Student: The site on tRNA 2-thiouridine synthesizing protein D from Idiomarina sets a strand edge beside helices that mix greasy and charged side chains. How does a 64-residue minibinder satisfy all that chemistry at once?

The target is: MAKLTLIVQSSASNQKRSIDALTFAKNAIKQGHEITCLFFYRQAVDHAVAQTPAENETLIQQWSDFKNQSGTPLVVCHTVAERIGIDEFHPSFQATGLTALSKAIATSDRTLQF

The starting binder is: NFKRNIFEAMNDNGEFVSIEELAKAQGIDMDKFYALAEKAYNSEPFSEEDFALFEELYEKIFGQ

Backbone model:
Amino acid sequence: MAKLTLIVQSSASNQKRSIDALTFAKNAIKQGHEITCLFFYRQAVDHAVAQTPAENETLIQQWSDFKNQSGTPLVVCHTVAERIGIDEFHPSFQATGLTALSKAIATSDRTLQF
Amino acid sequence: NFKRNIFEAMNDNGEFVSIEELAKAQGIDMDKFYALAEKAYNSEPFSEEDFALFEELYEKIFGQ
Repeated sequence: MAKLTLIVQSSASNQKRSIDALTFAKNAIKQGHEITCLFFYRQAVDHAVAQTPAENETLIQQWSDFKNQSGTPLVVCHTVAERIGIDEFHPSFQATGLTALSKAIATSDRTLQF
Repeated sequence: NFKRNIFEAMNDNGEFVSIEELAKAQGIDMDKFYALAEKAYNSEPFSEEDFALFEELYEKIFGQ
């Protein structure tokens, strides 16, 4: 059992990279690992826009299903979201700051960025 | 008990590479990044300067 921090930095429009992260997260839970933090940083904060673009609907539903099935919070960077003007978040996502990320990195065995 | 934090990033081929390799390719001194990681490992709070440094190093390694 390992403690993992997962960082998604690519836009939701880069769906392959997002699916790679989601697949890794699902496999980690299945193998009995702990996800300390699943953090959407930089371009990836666009996963959390309240009005999901049509091309991203399947992807965001898959992330939502993962959250609901695993109980793993989907966390976006508050500072980046504020900077790019995201006022409302999709219900499956929540915002936090870099302090939470830095603590998660410090207490994890591995940090993986997609 | 401090351990090396393993930080890897996925490349264009879908393979994970160490952050050290990425930083070396950009000519970035990792000593400052490891100092921040050690501070976080010891549960020390980040100052405003520490956050700014984190963002700068992250952007240089992964951004532009």

Tutor: It pairs its first strand with the target's strand at Thr111 and Gln113, and lays two helices against the neighbouring surface. All structures and binding effects here are computed, not measured. Each design makes substitutions in the best binder so far, the baseline, and is compared with it.

Student: Summarise the binding consequence of p.Asn5Pro.

Tutor: Greatly enhanced binding is predicted, and this becomes the baseline. In a binder loop, Asn5 only grazes the target, whereas Pro5 rests against target Ile105. Proline may both cover that greasy side chain and stiffen the approach to the pairing strand.

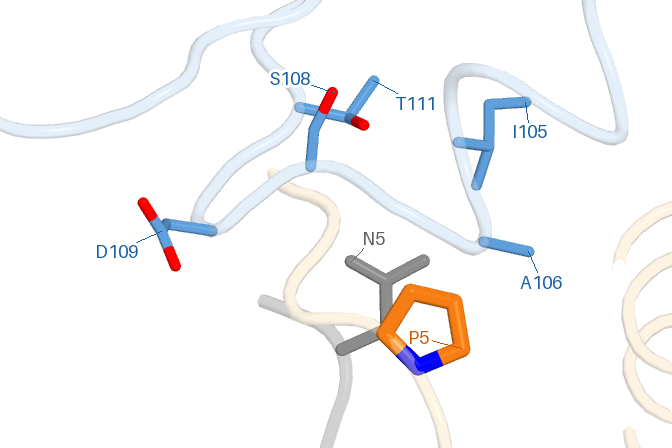
The p.Asn5Pro substitution near target Ile105, Ser108 and Asp109, with the old side chain gray, the new one orange and target residues blue. These views use one predicted model apiece and draw its polar contacts as dashes; some don't hold up in repeat predictions, and the text doesn't count them.

Student: How does p.Phe7Leu/p.Ala37Leu affect recognition of the target?

Tutor: Predicted recognition improves, and both substitutions join the baseline. On the first strand, Leu7 makes less contact than Phe7 with target Ile7, Ile105 and Thr111. On the second helix, Leu37 settles onto target Ile105 and Ala106, where alanine hardly reaches. That added nonpolar contact may be the benefit, but neither substitution is tested alone.

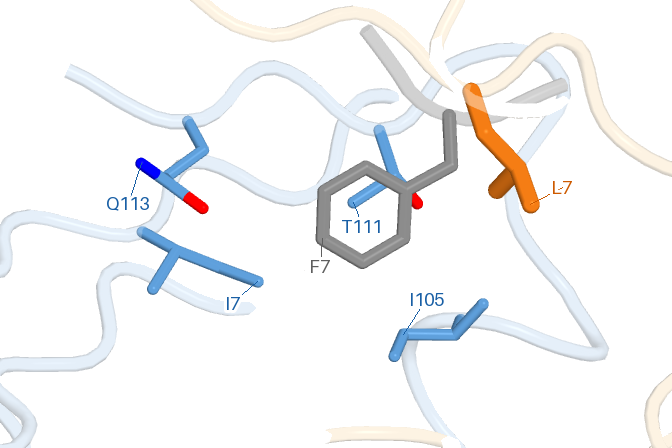
The p.Phe7Leu substitution beside target Ile7, Ile105 and Thr111.

Student: Is p.Phe16Glu/p.Leu37Lys/p.Phe62Tyr good or bad news for binding?

Tutor: Very bad news in the prediction, which yields no reliable arrangement of the complex. In the baseline, binder Phe16 covers target Phe24, Leu112 and Phe114, Leu37 covers target Ile105 and Ala106, and Phe62 meets target Ile7, Thr111 and Gln113. Two charges and a hydroxyl probably suit these largely nonpolar contacts poorly.

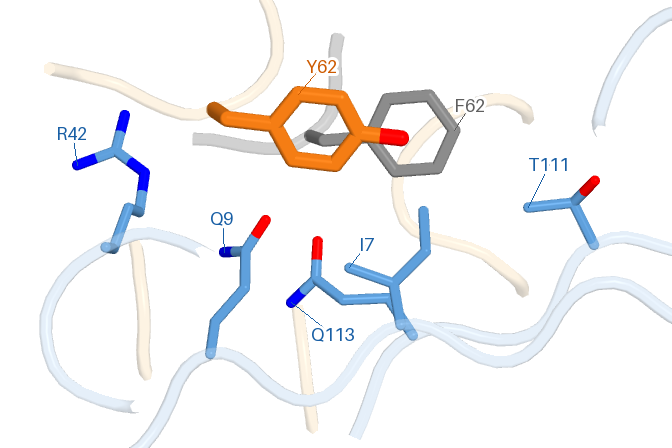
The p.Phe62Tyr substitution, laid onto the baseline pose, near target Ile7, Thr111 and Gln113.

Student: Quick check on p.Ile6Glu/p.Phe51His: gain, loss, or wash?

Tutor: A predicted wash, so the baseline stays. Binder Glu6 keeps isoleucine's backbone hydrogen bonds to target Asp109 and Thr111 and still leans on target Arg110. On the third helix, His51 replaces packing against target Thr99 with a hydrogen bond, apparently an even trade.

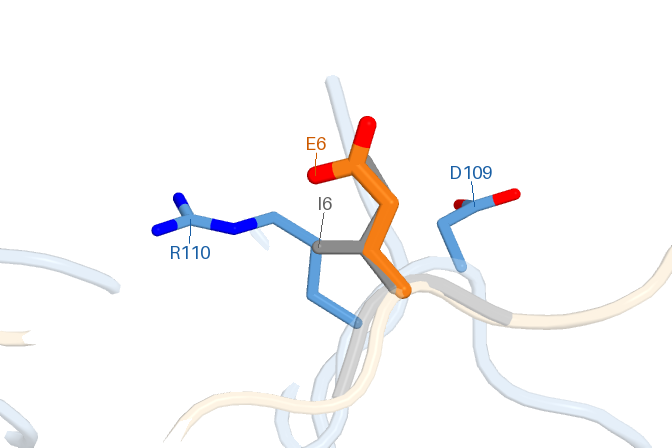
The p.Ile6Glu substitution beside target Asp109 and Arg110.

Student: Sum up what p.Asn11Leu/p.Asp12Thr/p.Phe62Leu does to binding.

Tutor: Reduced binding is predicted. Binder position 11 keeps its backbone bond to target Arg17, and position 12 remains peripheral. In the binder's final loop, Leu62 holds target Gln113 but loses the ring's contacts with target Ile7 and Thr111, a plausible cause, though not an isolated one.

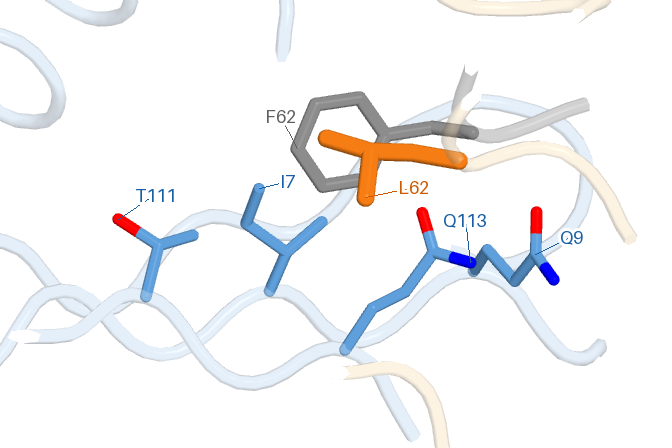
The p.Phe62Leu substitution among target Ile7, Gln9, Thr111 and Gln113.

Student: Help me understand the effect of p.Leu7Glu on recognition.

Tutor: Modelled recognition suffers badly. Both side chains only brush target Ile105 and Thr111, so the contacts don't explain it. Perhaps a carboxylate here loses water without finding a charged partner.

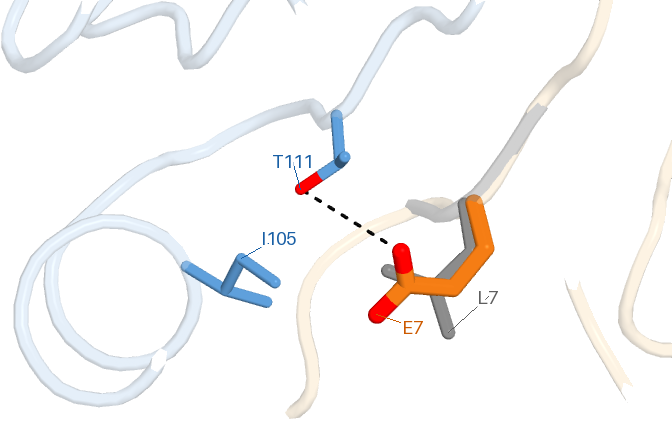
The p.Leu7Glu substitution next to target Ile105 and Thr111.

Student: What sort of news is p.Pro5Asn/p.Ile6Glu/p.Pro45Glu?

Tutor: Very bad news for predicted binding. Binder Asn5 hydrogen-bonds to the backbone of target Ile105 and Ser108 but gives up proline's packing on Ile105. Glu6 adds a salt bridge to target Arg110, and binder position 45 has no lasting contact either way. Losing Pro5 is the likeliest cause, given its large effect alone.

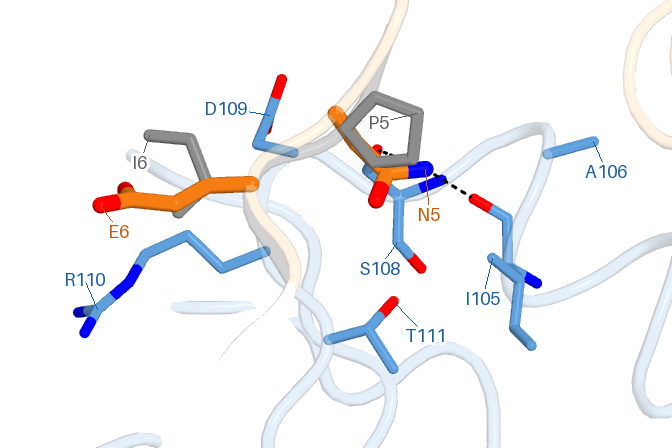
The p.Pro5Asn/p.Ile6Glu substitutions near target Ile105, Ser108, Asp109 and Arg110.

Student: And p.Leu37Asp/p.Phe62Thr: gain, loss, or wash?

Tutor: A large predicted loss, with the binder in a different pose. Its Asp37 leaves target Ile105 and Ala106 to pair with target Lys16, close to the like charge of Asp20. Binder Thr62 abandons the ring's site and hydrogen-bonds to target Asn27. Removing two hydrophobic anchors together probably undermines the original fit.

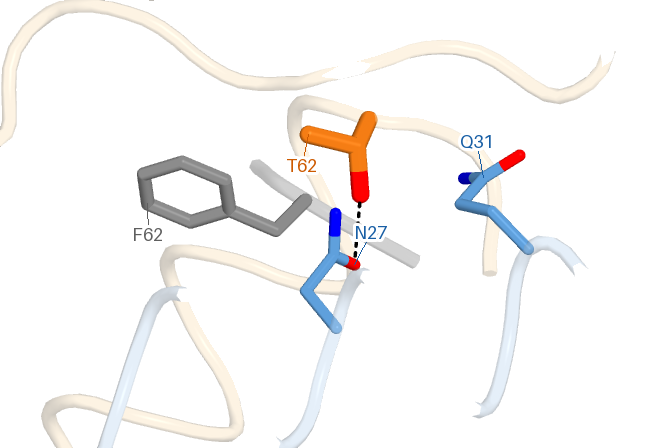
The p.Phe62Thr substitution near target Asn27 and Gln31, with the old binder laid onto the new pose.

Student: Summarise the consequence of p.Phe2His/p.Leu37Gly.

Tutor: Reduced binding is expected. Near the binder's start, His2 loses phenylalanine's contact with target Ala106, while Gly37 has no side chain to cover target Ile105 and Ala106. Both uncover the same patch, and glycine may also loosen the helix.

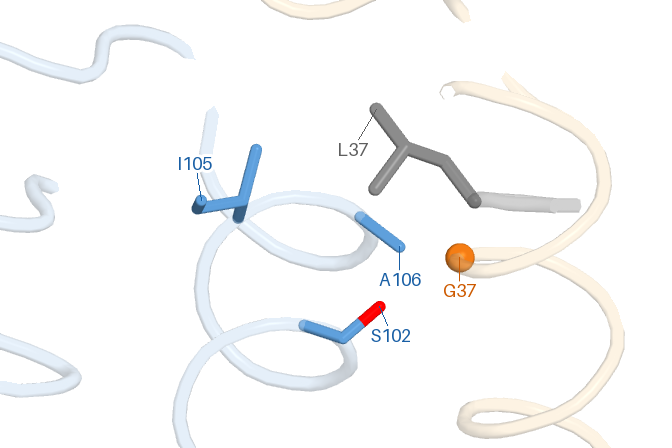
The p.Leu37Gly substitution opposite target Ser102, Ile105 and Ala106.

Student: How well does the binder recognise the target with p.Phe2Met/p.Asn11Glu/p.Phe62Leu?

Tutor: Predicted recognition suffers. Binder Met2 still touches target Ala106, and Glu11 keeps the backbone bond to target Arg17. Leu62 gains a backbone bond to target Gln9 but again loses target Ile7 and Thr111. The missing ring is suspect, although both Leu62 designs also replace binder Asn11.

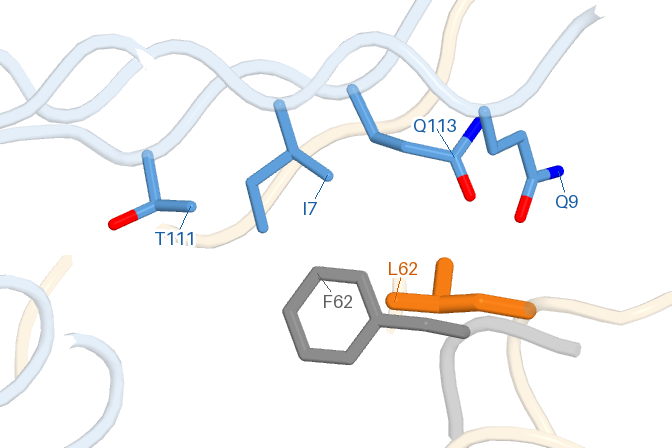
The p.Phe62Leu substitution facing target Ile7, Gln9, Thr111 and Gln113.

Student: Is p.Phe62His good news, bad news, or neither?

Tutor: Bad news for computed binding. Histidine touches target Gln113 and hydrogen-bonds to it, but no longer rests on target Ile7 and Thr111. This design isolates position 62, suggesting that a polar bond cannot replace the larger nonpolar ring's packing.

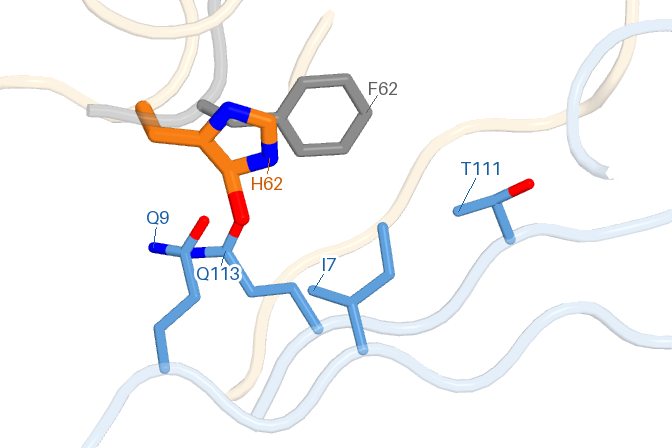
The p.Phe62His substitution beside target Ile7, Thr111 and Gln113.

Student: Quick check on p.Leu7Lys/p.Phe62Asp: gain, loss, or wash?

Tutor: A large predicted loss, with no trustworthy pose from which to read new contacts. Baseline Leu7 lies near target Ile105, and Phe62 against target Ile7. Charges are probably costly beside those greasy residues, though the two effects cannot be separated.

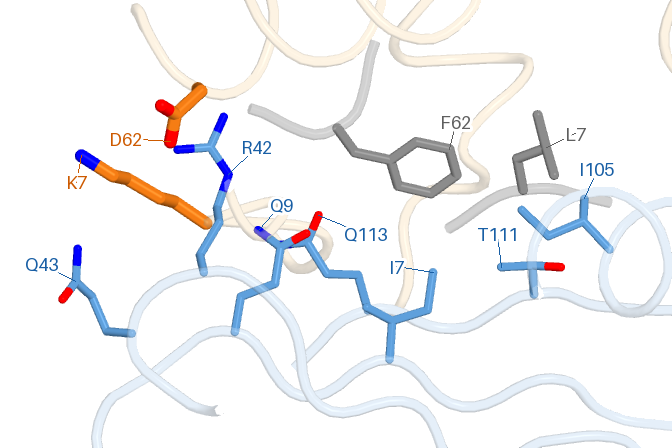
The p.Leu7Lys/p.Phe62Asp substitutions, laid onto the baseline pose, near target Ile7, Ile105, Thr111 and Gln113.

Student: What is the binding consequence of p.Ala40Ile/p.Phe54Ile?

Tutor: Essentially unaltered binding is predicted. On the second helix, Ile40 lies against target Ser102 and Lys103 but lacks alanine's backbone bond to the latter. On the third, Ile54 loses the ring's hold on target Leu98 and Ser102. Binder Tyr58 picks up both residues, which may compensate.

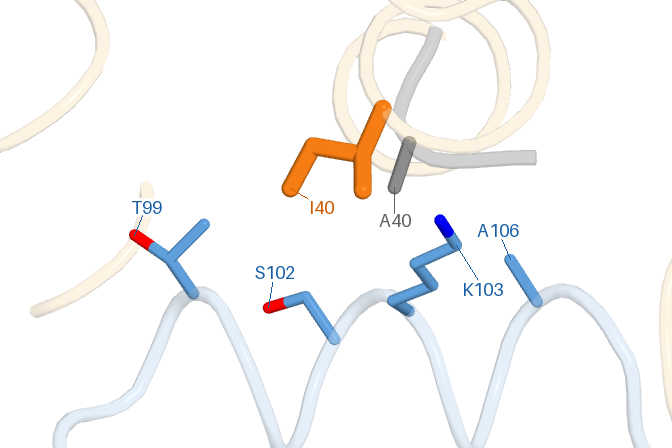
The p.Ala40Ile substitution near target Thr99, Ser102 and Lys103.

Student: What does p.Ile6Glu alone do to recognition?

Tutor: Predicted recognition looks essentially the same. The bonds to target Asp109 and Thr111 persist, as does contact with target Arg110. This binder position seems to work mainly through its backbone, which either residue supplies.

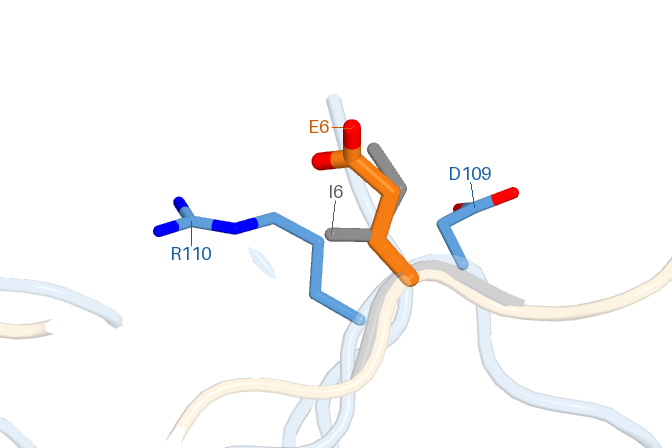
The p.Ile6Glu substitution alongside target Asp109 and Arg110.

Student: Is p.Leu7Phe/p.Glu8Phe good or bad news?

Tutor: Very bad news for modelled binding. Binder Phe7 regains contact with target Ile105 and Thr111, and Phe8 keeps the strand's backbone bonds, but glutamate's salt bridge to target Arg110 disappears. That lost charge pair may matter most, although no design changes position 8 alone.

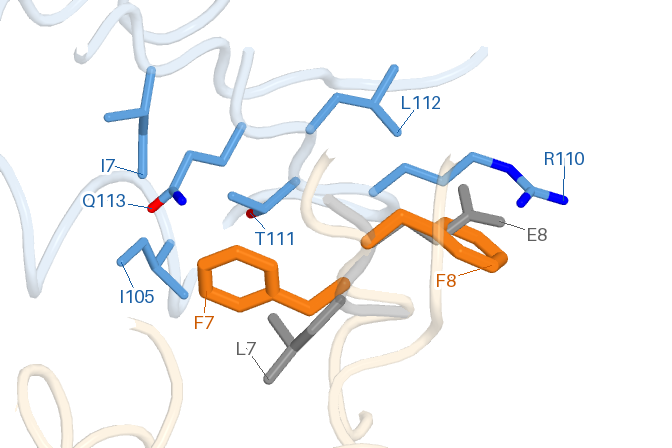
The p.Leu7Phe/p.Glu8Phe substitutions near target Ile105, Arg110, Thr111 and Leu112.

Student: Gain, loss, or wash for p.Ile6Glu/p.Ala9Lys/p.Glu21Lys?

Tutor: A predicted wash, so none is kept. Binder Glu6 forms a salt bridge with target Arg110, Lys9 touches target Gln113 as alanine does, and position 21 on the first helix has no stable target contact. The extra charge pair brings no evident net benefit.

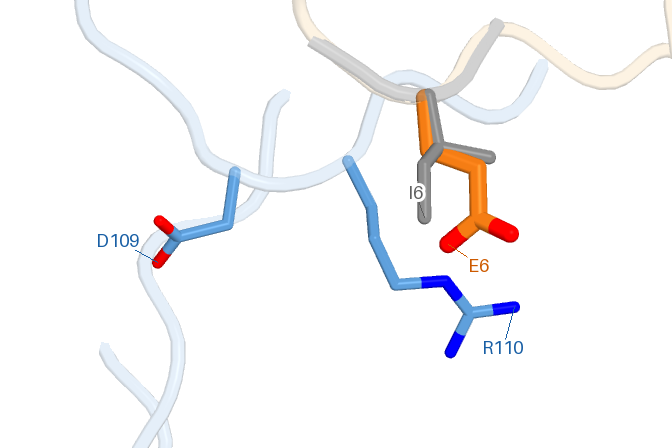
The p.Ile6Glu substitution with target Asp109 and Arg110.

Student: Summarise the binding consequence of p.Ala9Gly/p.Ile19Leu/p.Gly63Arg.

Tutor: Enhanced binding is predicted, and all three enter the baseline. They surround target Gln113: binder Gly9 largely withdraws from it, Leu19 on the first helix now skims it, and Arg63 makes a backbone hydrogen bond to it, whereas Gly63 only grazes target Arg42. Binder Phe51 also regains target Leu98. The region may fit together better, but no single substitution earns the credit.

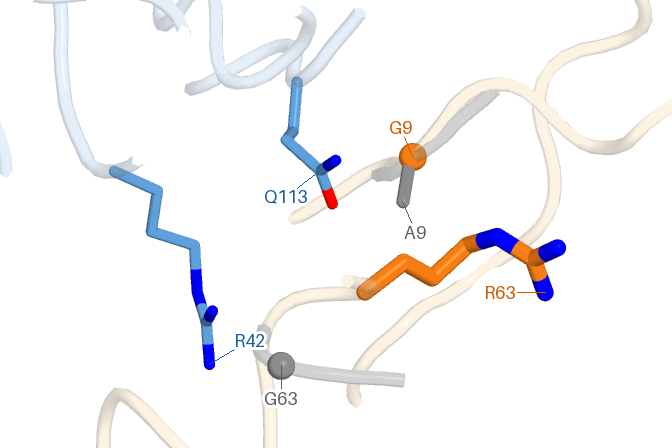
The p.Ala9Gly/p.Gly63Arg substitutions near target Arg42 and Gln113.

Student: Which design ranks highest overall?

Tutor: The one carrying p.Asn5Pro/p.Phe7Leu/p.Ala9Gly/p.Ile19Leu/p.Ala37Leu/p.Gly63Arg. It is predicted to bind far better than the start, with a confidently modelled interface.

Its sequence is: NFKRPILEGMNDNGEFVSLEELAKAQGIDMDKFYALLEKAYNSEPFSEEDFALFEELYEKIFRQ

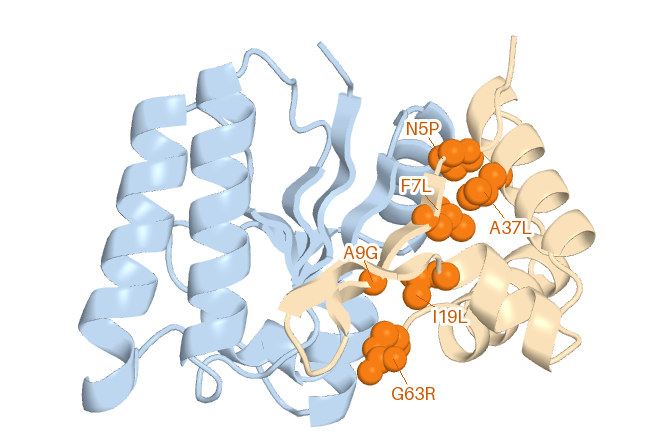
The whole final complex, with the target pale blue, the binder pale orange and side chains that differ from the start as orange spheres.

Student: What does this target want from a binder?

Tutor: The predictions favor a paired strand flanked by hydrophobic packing. Binder positions 6, 8 and 10 supply backbone bonds to target Asp109, Thr111 and Gln113. Position 6 accepts isoleucine or glutamate, while Glu8, paired with target Arg110, seems worth keeping.

Around that strand, they favor Pro5 and Leu37 over the target's Ile105 and Ala106 patch, an uncharged leucine at 7, Phe16 against target Phe24, Leu112 and Phe114, and Phe62 against target Ile7 and Thr111. Gly9, Leu19 and Arg63 are supported as a set. The binder's third helix adds aromatic packing around target Leu98 and Leu101, with some apparent latitude at 51 and 54. Its Glu55 and Glu59 pair with target Arg83 and Arg42, though neither is varied.

The predictions disfavor glutamate at 7, asparagine at 5 and histidine at 62. On the less direct evidence of combined substitutions, they also argue against other charges at 7, charging 16 or 37, shrinking 37, and otherwise replacing Phe62. On this surface, a new hydrogen bond seldom appears to repay the loss of a well-placed nonpolar side chain.